# Tuning a minibinder against a proteophosphoglycan

The target is a proteophosphoglycan from Alphaproteobacteria, or possibly one domain of it.

Target sequence: MTDQPVNLKGLETIYSYSKKNNKSYPPVEKWNPPFCGDIDMKILRNGKWFYMGSEIKRPAMVKLFSSILRLDEDGDYYLVTPVEKVRIQVEDAPFVAVSLDRIDESGQDSFLFKTNLNEEVVLSKKNSLIIKIDNNEEPSPYIVVRKNLRALLSRSVFYELVDLAEEEVIKNKTYLVIKSMGETFKIHEVKK

Starting minibinder: MSREEIRELIREETREKFLERLKAGKDPNVFPLGLFIQLSIKYPEMELEEIVEIMIEVLKEMQQ

Structure prediction before any mutation:
Amino acid sequence: MTDQPVNLKGLETIYSYSKKNNKSYPPVEKWNPPFCGDIDMKILRNGKWFYMGSEIKRPAMVKLFSSILRLDEDGDYYLVTPVEKVRIQVEDAPFVAVSLDRIDESGQDSFLFKTNLNEEVVLSKKNSLIIKIDNNEEPSPYIVVRKNLRALLSRSVFYELVDLAEEEVIKNKTYLVIKSMGETFKIHEVKK
Amino acid sequence: MSREEIRELIREETREKFLERLKAGKDPNVFPLGLFIQLSIKYPEMELEEIVEIMIEVLKEMQQ
């Protein structure tokens, strides 16, 4: 047949993480495979995944592909295995935060977000709140899910967060803040 | 379509893709993710791990 050995590490990785009982994430940050081109896959702002213009409706597919998703320093998103990386399109953030709950985490008042892929994220220094303001002064609120991957807060989740927030004076400016895991997170400056 | 018929289609498509890349002078190891995505969408009846299992089996056979 061919005298080149077949490198099965990519498929073996997909196999290992496709099993229903595997709850760990692949260490995609450790892999430096060659860029193997673009695929026509897109994650919309609402969190739906499309391939070749058709929605991927298999939750297991979306969950598996989200587990090998990486945002590289070039600002592009990739699906990554040990042997290849392929570029996909992400309209805003790859995840959406769809619920917010106030919880007691290790004796501390905290806030728990849940993504559209059923990932749970406690608002903390590690999983921080990021608010970007666009040219129309519209906020785009995010929670860090893992590494540098973000979930866009749905409108309803953001309004719930704002309703739970309090005003606090920090360095002579008044901010709307939320406190979680003993840390203070700024939402925006309150202007008179 | 029966489950065994689907398994044979997956085997055939995997062999065809491997041979296509060899014929084009391309690295036959740099295609599995794209093919896996296509097969996973085309055959929703098959579990994802089963599709990968078949692909691995075929690629091992093609090395002999």

Nothing here is measured in a lab: every structure and every outcome is a computer prediction.

## 1. L22M/I41V

The binder mutations L22M/I41V leave the ranking about the same. In helix 1, Leu22 only grazes the target's Met1, and methionine finds no lasting partner. In helix 2, Val41 keeps isoleucine's contacts with the target's Tyr51 and Met61, so a smaller hydrophobic side chain seems to serve. The starting design remains the parent.

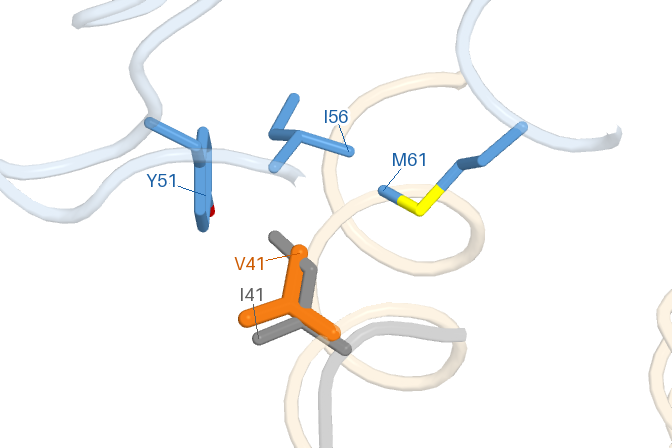
I41V beside the target's Tyr51, Ile56 and Met61, with the old side chain gray, the new one orange and target residues blue. Each close-up shows one of several predicted models, with close polar atoms joined by dashes; the discussion ignores those that don't recur across predictions.

## 2. P28L/V30S

P28L/V30S is predicted to boost binding. Both positions lie in the loop before helix 2, where Pro28 and Val30 only brush the target's Gln4 and Glu84, respectively. Leu28 now rests against the target's Thr2 and Val6, and Ser30 meets its Cys36. A closer-fitting loop may explain the gain, though the binder's Asn29 loses a hydrogen bond and neither mutation is tested alone. This variant becomes the parent.

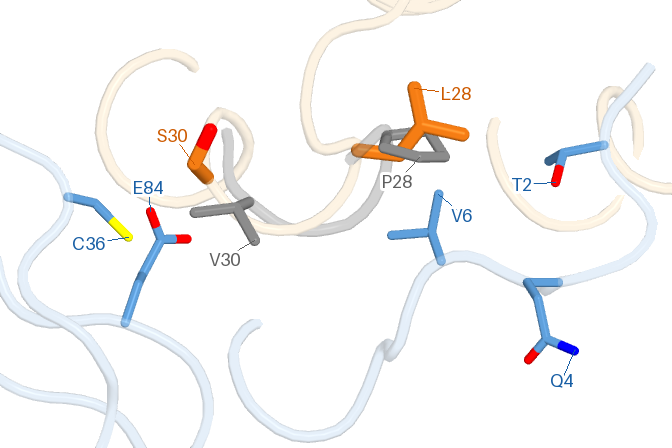
P28L and V30S with the target's Thr2, Gln4, Val6, Cys36 and Glu84.

## 3. F31I/E47D

With F31I/E47D, the design ranks worse. Phe31, in helix 2, has a faint contact with the target's Glu84 that isoleucine lacks, while loop residue 47 stays at the fringe of the target's Arg58 with either acid. The binder's Asn29, Leu33 and Leu48 each lose a contact, so the cost may be indirect.

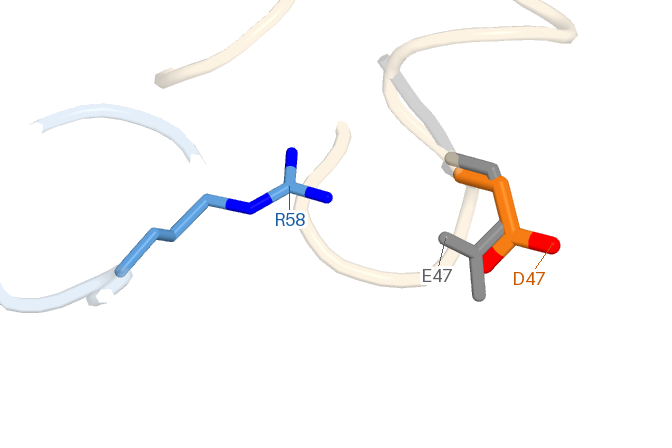
E47D near the target's Arg58.

## 4. N29G/M46I

Predicted binding diminishes with N29G/M46I. The binder's Asn29 hydrogen-bonds to the backbone of the target's Asn7 and sits against both that residue and Val83. Glycine, with no side chain, hardly reaches either. In the loop after helix 2, Ile46 keeps methionine's backbone hydrogen bond to the target's Arg58, leaving the missing asparagine as the likelier cause.

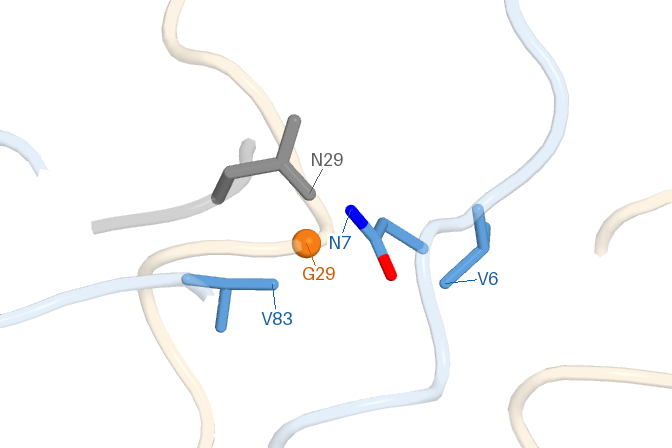
N29G beside the target's Val6, Asn7 and Val83.

## 5. Q38E/M46I

Q38E/M46I ranks better. In helix 2, Glu38 only skims the target's Tyr51, as glutamine does, and residue 46 keeps its backbone bond to the target's Arg58. These contacts don't explain the gain. Still, M46I's presence in a better design strengthens the suspicion against N29G in variant 4. Both mutations carry forward into the new parent.

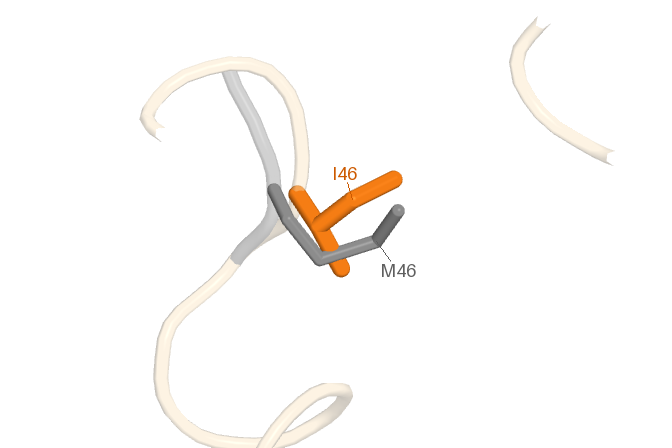
M46I, with no target residue close enough to be drawn.

## 6. N29G/S30G/E49A/Q63A

N29G/S30G/E49A/Q63A is predicted to bind far worse. Gly29 again gives up the hydrogen bond to the target's Asn7, while Gly30 trades contact with Cys36 for a backbone bond to Glu84. In helix 3, Ala49 keeps the target's Tyr15 but loses Lys19. Ala63 lets go of the target's Pro5 and Val6, including glutamine's hydrogen bond to the Val6 backbone.

Two amide side chains that hold the target's N-terminal segment vanish together, which plausibly accounts for much of the drop. Adjacent glycines may also loosen the loop.

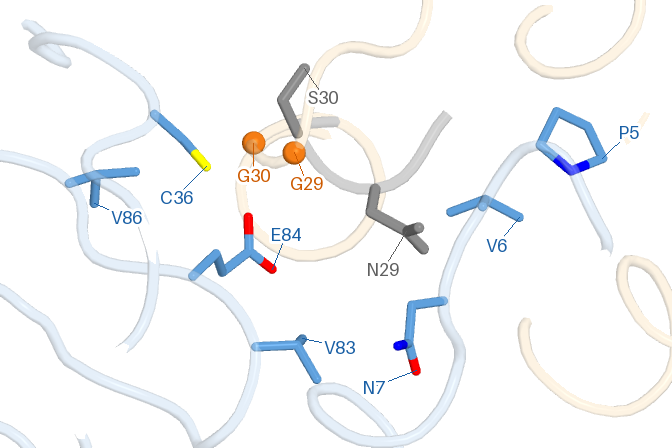
N29G and S30G with target residues including Asn7, Cys36, Val83 and Glu84.

## 7. S40N/I46Y

The design ranks worse with S40N/I46Y. In helix 2, Asn40 preserves serine's contact with the target's Met61 and its backbone bond to Arg58, and adds another hydrogen bond to that arginine. Tyr46 keeps its own backbone bond there. However, the binder's Leu48 loses contact with the target's Arg58 and Leu41's predecessor, Ile41, loses the target's Ile56, hinting that the larger residues disturb the local fit.

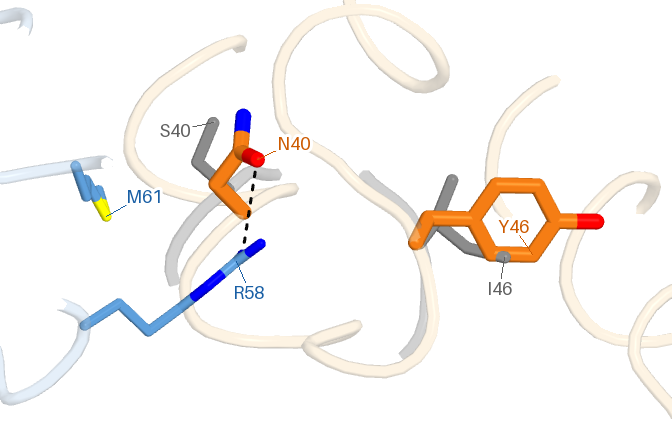
S40N and I46Y beside the target's Arg58 and Met61.

## 8. D27S/P32H

D27S/P32H makes little difference to predicted binding. In the loop, Ser27 hydrogen-bonds to the target's Gln4, where aspartate has no stable contact. Early in helix 2, His32 keeps proline's contact with the target's Leu11 and adds a backbone bond to Glu84, consistent with its having the backbone NH that proline lacks. Contacts lost by the binder's Phe18, Asn29 and Leu33 may offset these gains, and the parent is unchanged.

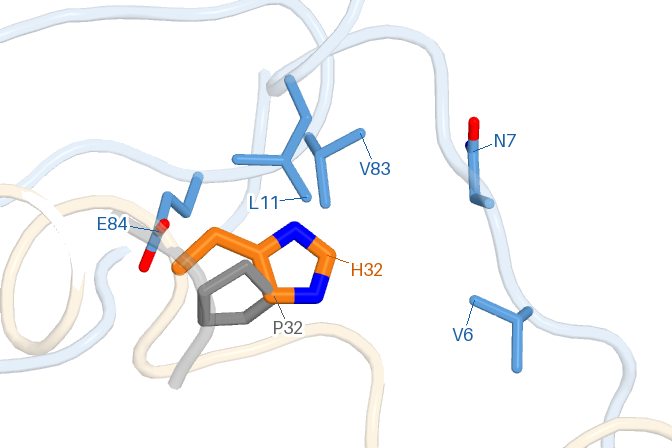
P32H with the target's Val6, Asn7, Leu11, Val83 and Glu84.

## 9. G34K/I41L

G34K/I41L ranks level with the parent and is not kept. Position 34, in helix 2, stays peripheral: glycine grazes the target's Ile39, and lysine its Tyr51. Leu41 meets the target's Tyr51, Ile56 and Met61 just as isoleucine does, another sign that this patch accepts different aliphatic shapes.

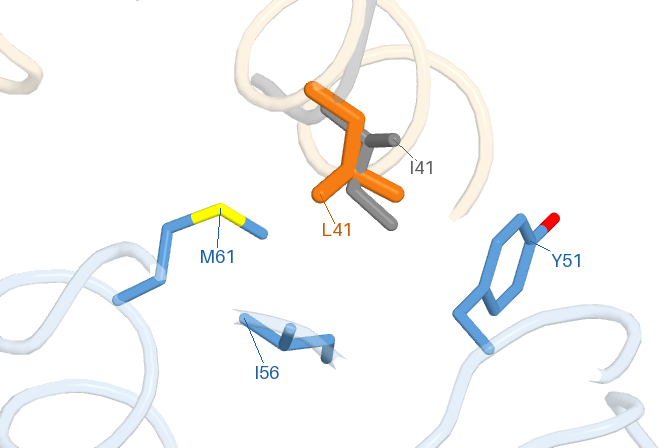
I41L against the target's Tyr51, Ile56 and Met61.

## 10. L22V/P32H/I41L/E49S

L22V/P32H/I41L/E49S is predicted to bind better. Val22 comes lightly into contact with the target's Thr2, and His32 again adds the backbone bond to Glu84. Leu41 keeps the same partners, while Ser49 retains the target's Tyr15 and loses Lys19. Elsewhere, the binder's Asp27 and Leu28 gain hydrogen bonds to the target's Gln4, and its Glu38 gains one to Tyr51.

This wider network could underlie the improvement. P32H and I41L each appeared earlier in a neutral variant, and no single mutation can take the credit. All four pass into the new parent.

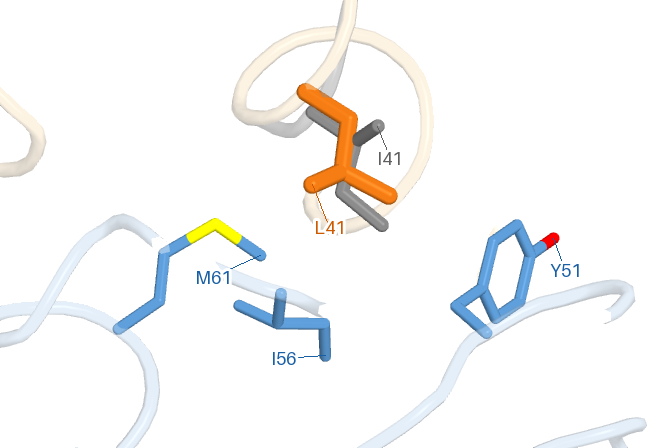
I41L with the target's Tyr51, Ile56 and Met61.

## 11. E53I/M55F

E53I/M55F is predicted to diminish binding. Both sit in helix 3 and keep their target partners, Tyr15 for residue 53 and Leu11 for residue 55. The contacts offer no clear explanation, although a rigid ring may fit less comfortably than flexible methionine.

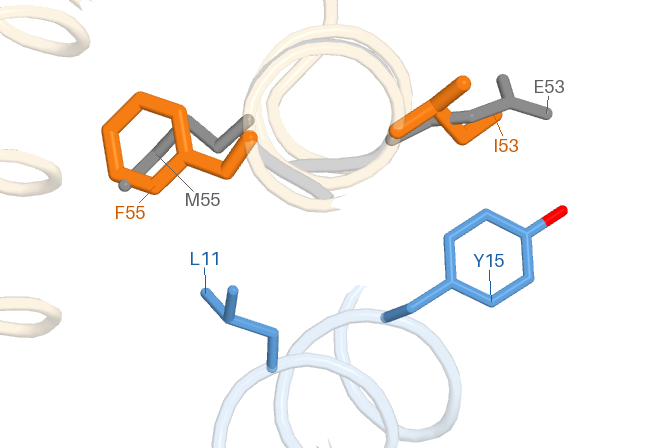
E53I and M55F beside the target's Leu11 and Tyr15.

## 12. N29R/S40A/I56M/K60R

N29R/S40A/I56M/K60R ranks worse than the parent. Asn29 hydrogen-bonds to the backbone of the target's Pro5 and Asn7, whereas arginine makes only glancing contacts. The binder's Asp27 and Leu28 also lose their bonds to the target's Gln4.

Ala40 and Arg60 keep the existing contacts, and Met56 adds the target's Tyr15 to Leu11 and Glu12. Position 29 is therefore the main suspect: a short amide seems to match this stretch of backbone better than either arginine or glycine.

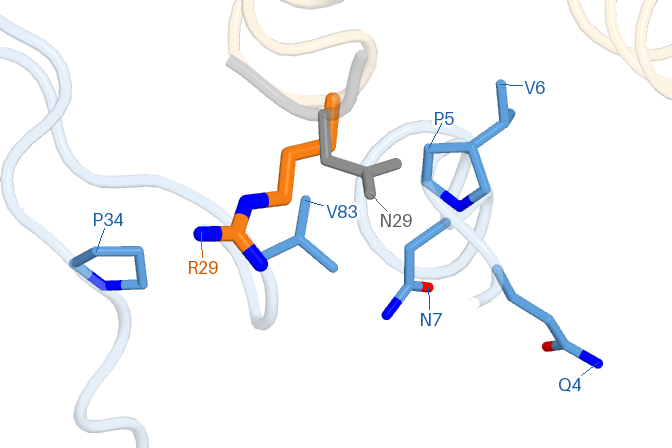
N29R with target residues including Gln4, Pro5, Val6 and Asn7.

## 13. F18L/I37R/I46Q/Q63R

Binding is predicted to be worse with F18L/I37R/I46Q/Q63R. In helix 1, Leu18 loses phenylalanine's contact with the target's Val6. In helix 2, Ile37 nestles against the target's Met41, Tyr51 and Phe65. Arginine loses Met41, reaches Ile39 and Met61, and hydrogen-bonds to Tyr51, but placing a charge in such greasy surroundings is probably costly. Gln46 keeps the backbone bond to the target's Arg58, while Arg63 forfeits glutamine's bond to Val6. Any of several changes could contribute.

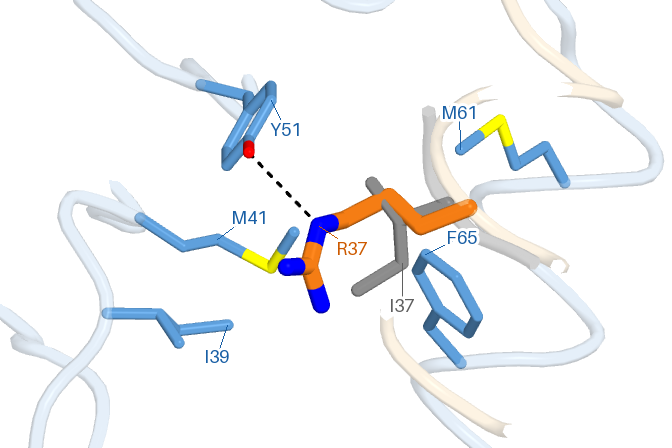
I37R among the target's Ile39, Met41, Tyr51, Met61 and Phe65.

## 14. H32L/I37F/L41M/Q63Y

H32L/I37F/L41M/Q63Y ranks worse. Leu32 preserves histidine's contacts, and Phe37 extends isoleucine's to the target's Ile39 and Leu79. The binder's Met41 swaps the target's Tyr51 for Ser54, and its Glu38 loses the hydrogen bond to that tyrosine. Tyr63 still lies against the target's Pro5 and Val6 but makes no bond to the Val6 backbone. The added hydrophobic contact apparently fails to make up for the lost polar interactions or for possible crowding.

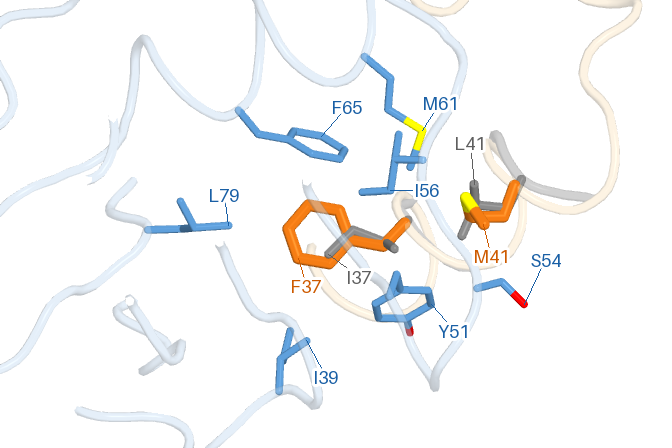
I37F and L41M with target residues including Ile39, Tyr51, Ser54, Phe65 and Leu79.

## 15. L28V/S30N/F36I/K60Y

L28V/S30N/F36I/K60Y leaves predicted binding essentially unchanged, so the parent stays. Val28 keeps the backbone bond to the target's Gln4 while exchanging Thr2 for Val6. Asn30 and Tyr60 retain the target's Cys36 and Leu8, respectively. In helix 2, Phe36 lies against the target's Ile14, Leu64 and Phe65, whereas isoleucine meets Leu11 and Ile14. An aromatic ring thus appears dispensable here, at least in this combination.

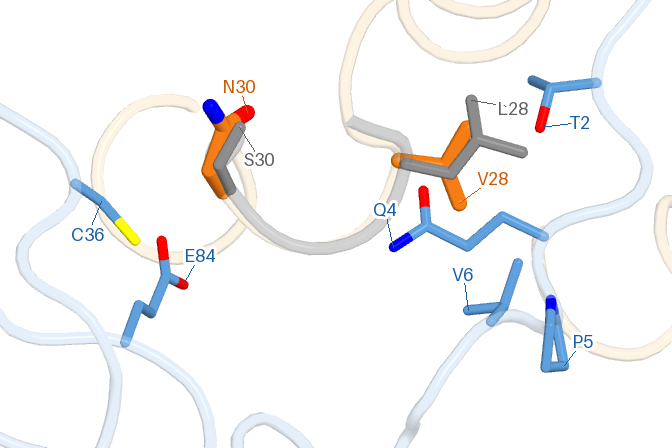
L28V and S30N with target residues including Thr2, Gln4, Val6 and Cys36.

## 16. D27N/S30W/F36D/I56L

D27N/S30W/F36D/I56L ranks far worse, and the binder shifts on the target. Asp36 abandons phenylalanine's hydrophobic partners and touches only the target's Met61. Trp30 moves into that space, contacting the target's Ile14, Leu64 and Phe65, among others. Asn27 loses the bond to the target's Gln4, and Leu56 trades Leu11 for Leu8. The binder's Leu28 and Asn29 lose hydrogen bonds too.

A carboxylate is poorly suited to a nonpolar patch, and bulky tryptophan may help displace the loop, but their effects can't be separated.

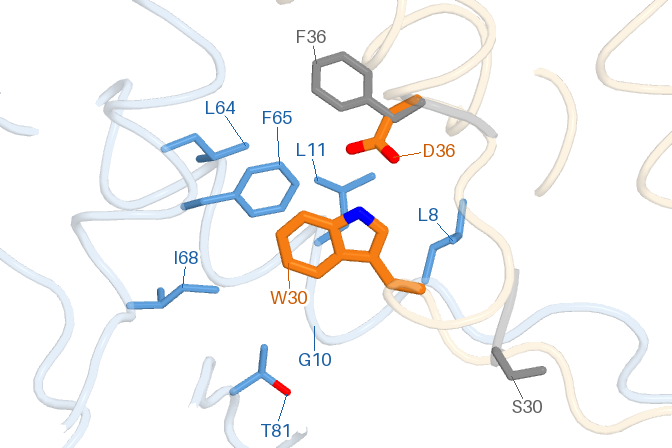
S30W and F36D, with the old binder laid onto the new pose, near target residues including Leu11, Leu64, Phe65 and Ile68.

## 17. S30L/L33H

S30L/L33H is predicted to diminish binding sharply. Leu30 still meets the target's Cys36. In helix 2, Leu33 touches the target's Leu79 and Glu84 and makes a backbone bond to the latter. Histidine hydrogen-bonds to Glu84 but loses Leu79, and the binder's His32 loses its own backbone bond to Glu84. A polar ring probably suits this site poorly, though the larger residue at 30 may share the blame.

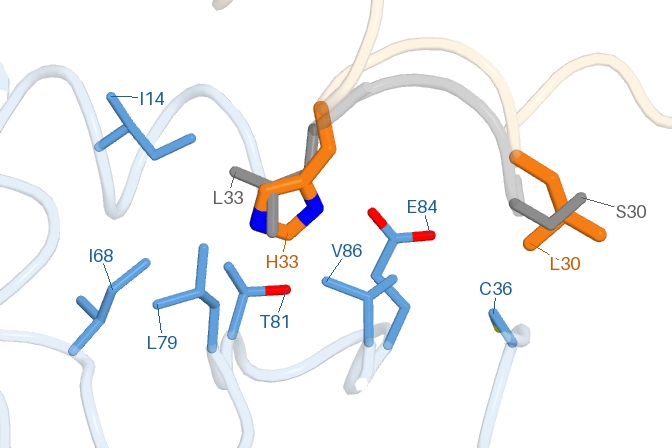
L33H and S30L with target residues including Cys36, Leu79 and Glu84.

## 18. L28I/I46V/S49Q/M55F

With L28I/I46V/S49Q/M55F, predicted binding is worse. Ile28 keeps the backbone bond to the target's Gln4 and swaps Thr2 for Val6, while the binder's Asp27 loses its bond to Gln4. Val46, Gln49 and Phe55 retain the target's Arg58, Tyr15 and Leu11, respectively. M55F, shared with variant 11, is a reasonable but unproven suspect.

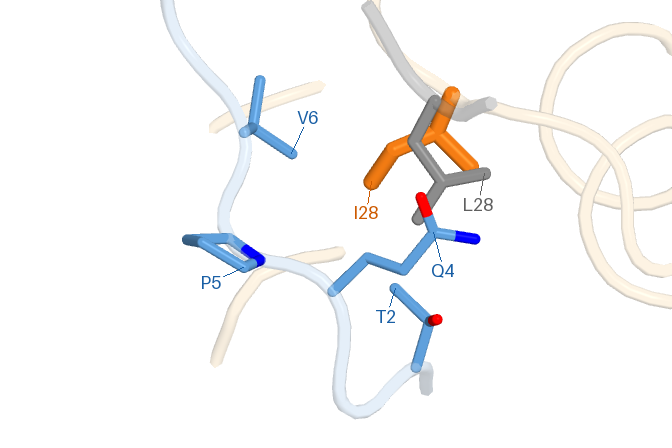
L28I beside the target's Thr2, Gln4, Pro5 and Val6.

## The resulting design

Variant 10 is the best overall. It carries L22V/P28L/V30S/P32H/Q38E/I41L/M46I/E49S, ranks far better than the start and has a confidently predicted interface.

Final sequence: MSREEIRELIREETREKFLERVKAGKDLNSFHLGLFIELSLKYPEIELSEIVEIMIEVLKEMQQ

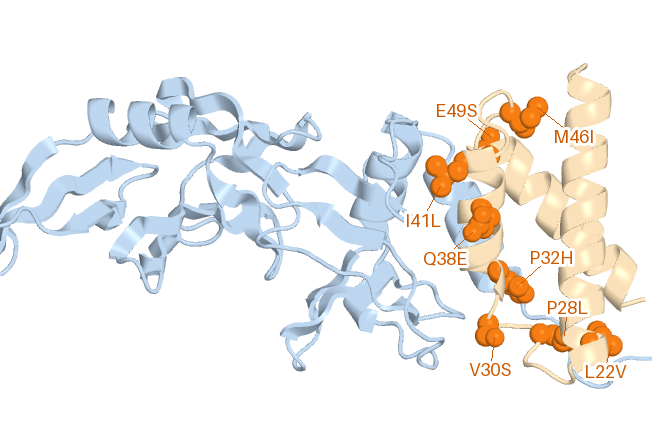
The final complex, with the target pale blue, the binder pale orange and side chains that differ from the start as orange spheres.

## What this target wants

The predictions favor a hydrophobic face on binder helix 2: leucine at 33 against the target's Leu79, phenylalanine or isoleucine at 36 near Ile14, isoleucine at 37 against Met41, Tyr51 and Phe65, and a branched aliphatic residue at 41 beside Tyr51 and Met61. Helix 3 extends this face, with Leu48, Val52, Met55, Ile56 and Leu59 covering the target's Met61, Tyr15, Leu11 and Leu8.

Around that core, the predictions favor hydrogen bonds. The binder's Asn29 and Gln63 hold the target's N-terminal backbone, and every variant replacing either ranks worse. Binder residues 32 and 33 make backbone bonds to the target's Glu84, as 40 and 46 do to Arg58. A leucine or valine at 28 and a small polar residue at 30 suit the loop.

Since mutations are always tested in groups, the warnings are inferences. The predictions argue against polar or charged side chains at binder positions 33, 36 and 37, large hydrophobic ones at 30, and phenylalanine at 55. Extra contacts alone are no guarantee of better predicted binding, especially when they displace existing hydrogen bonds.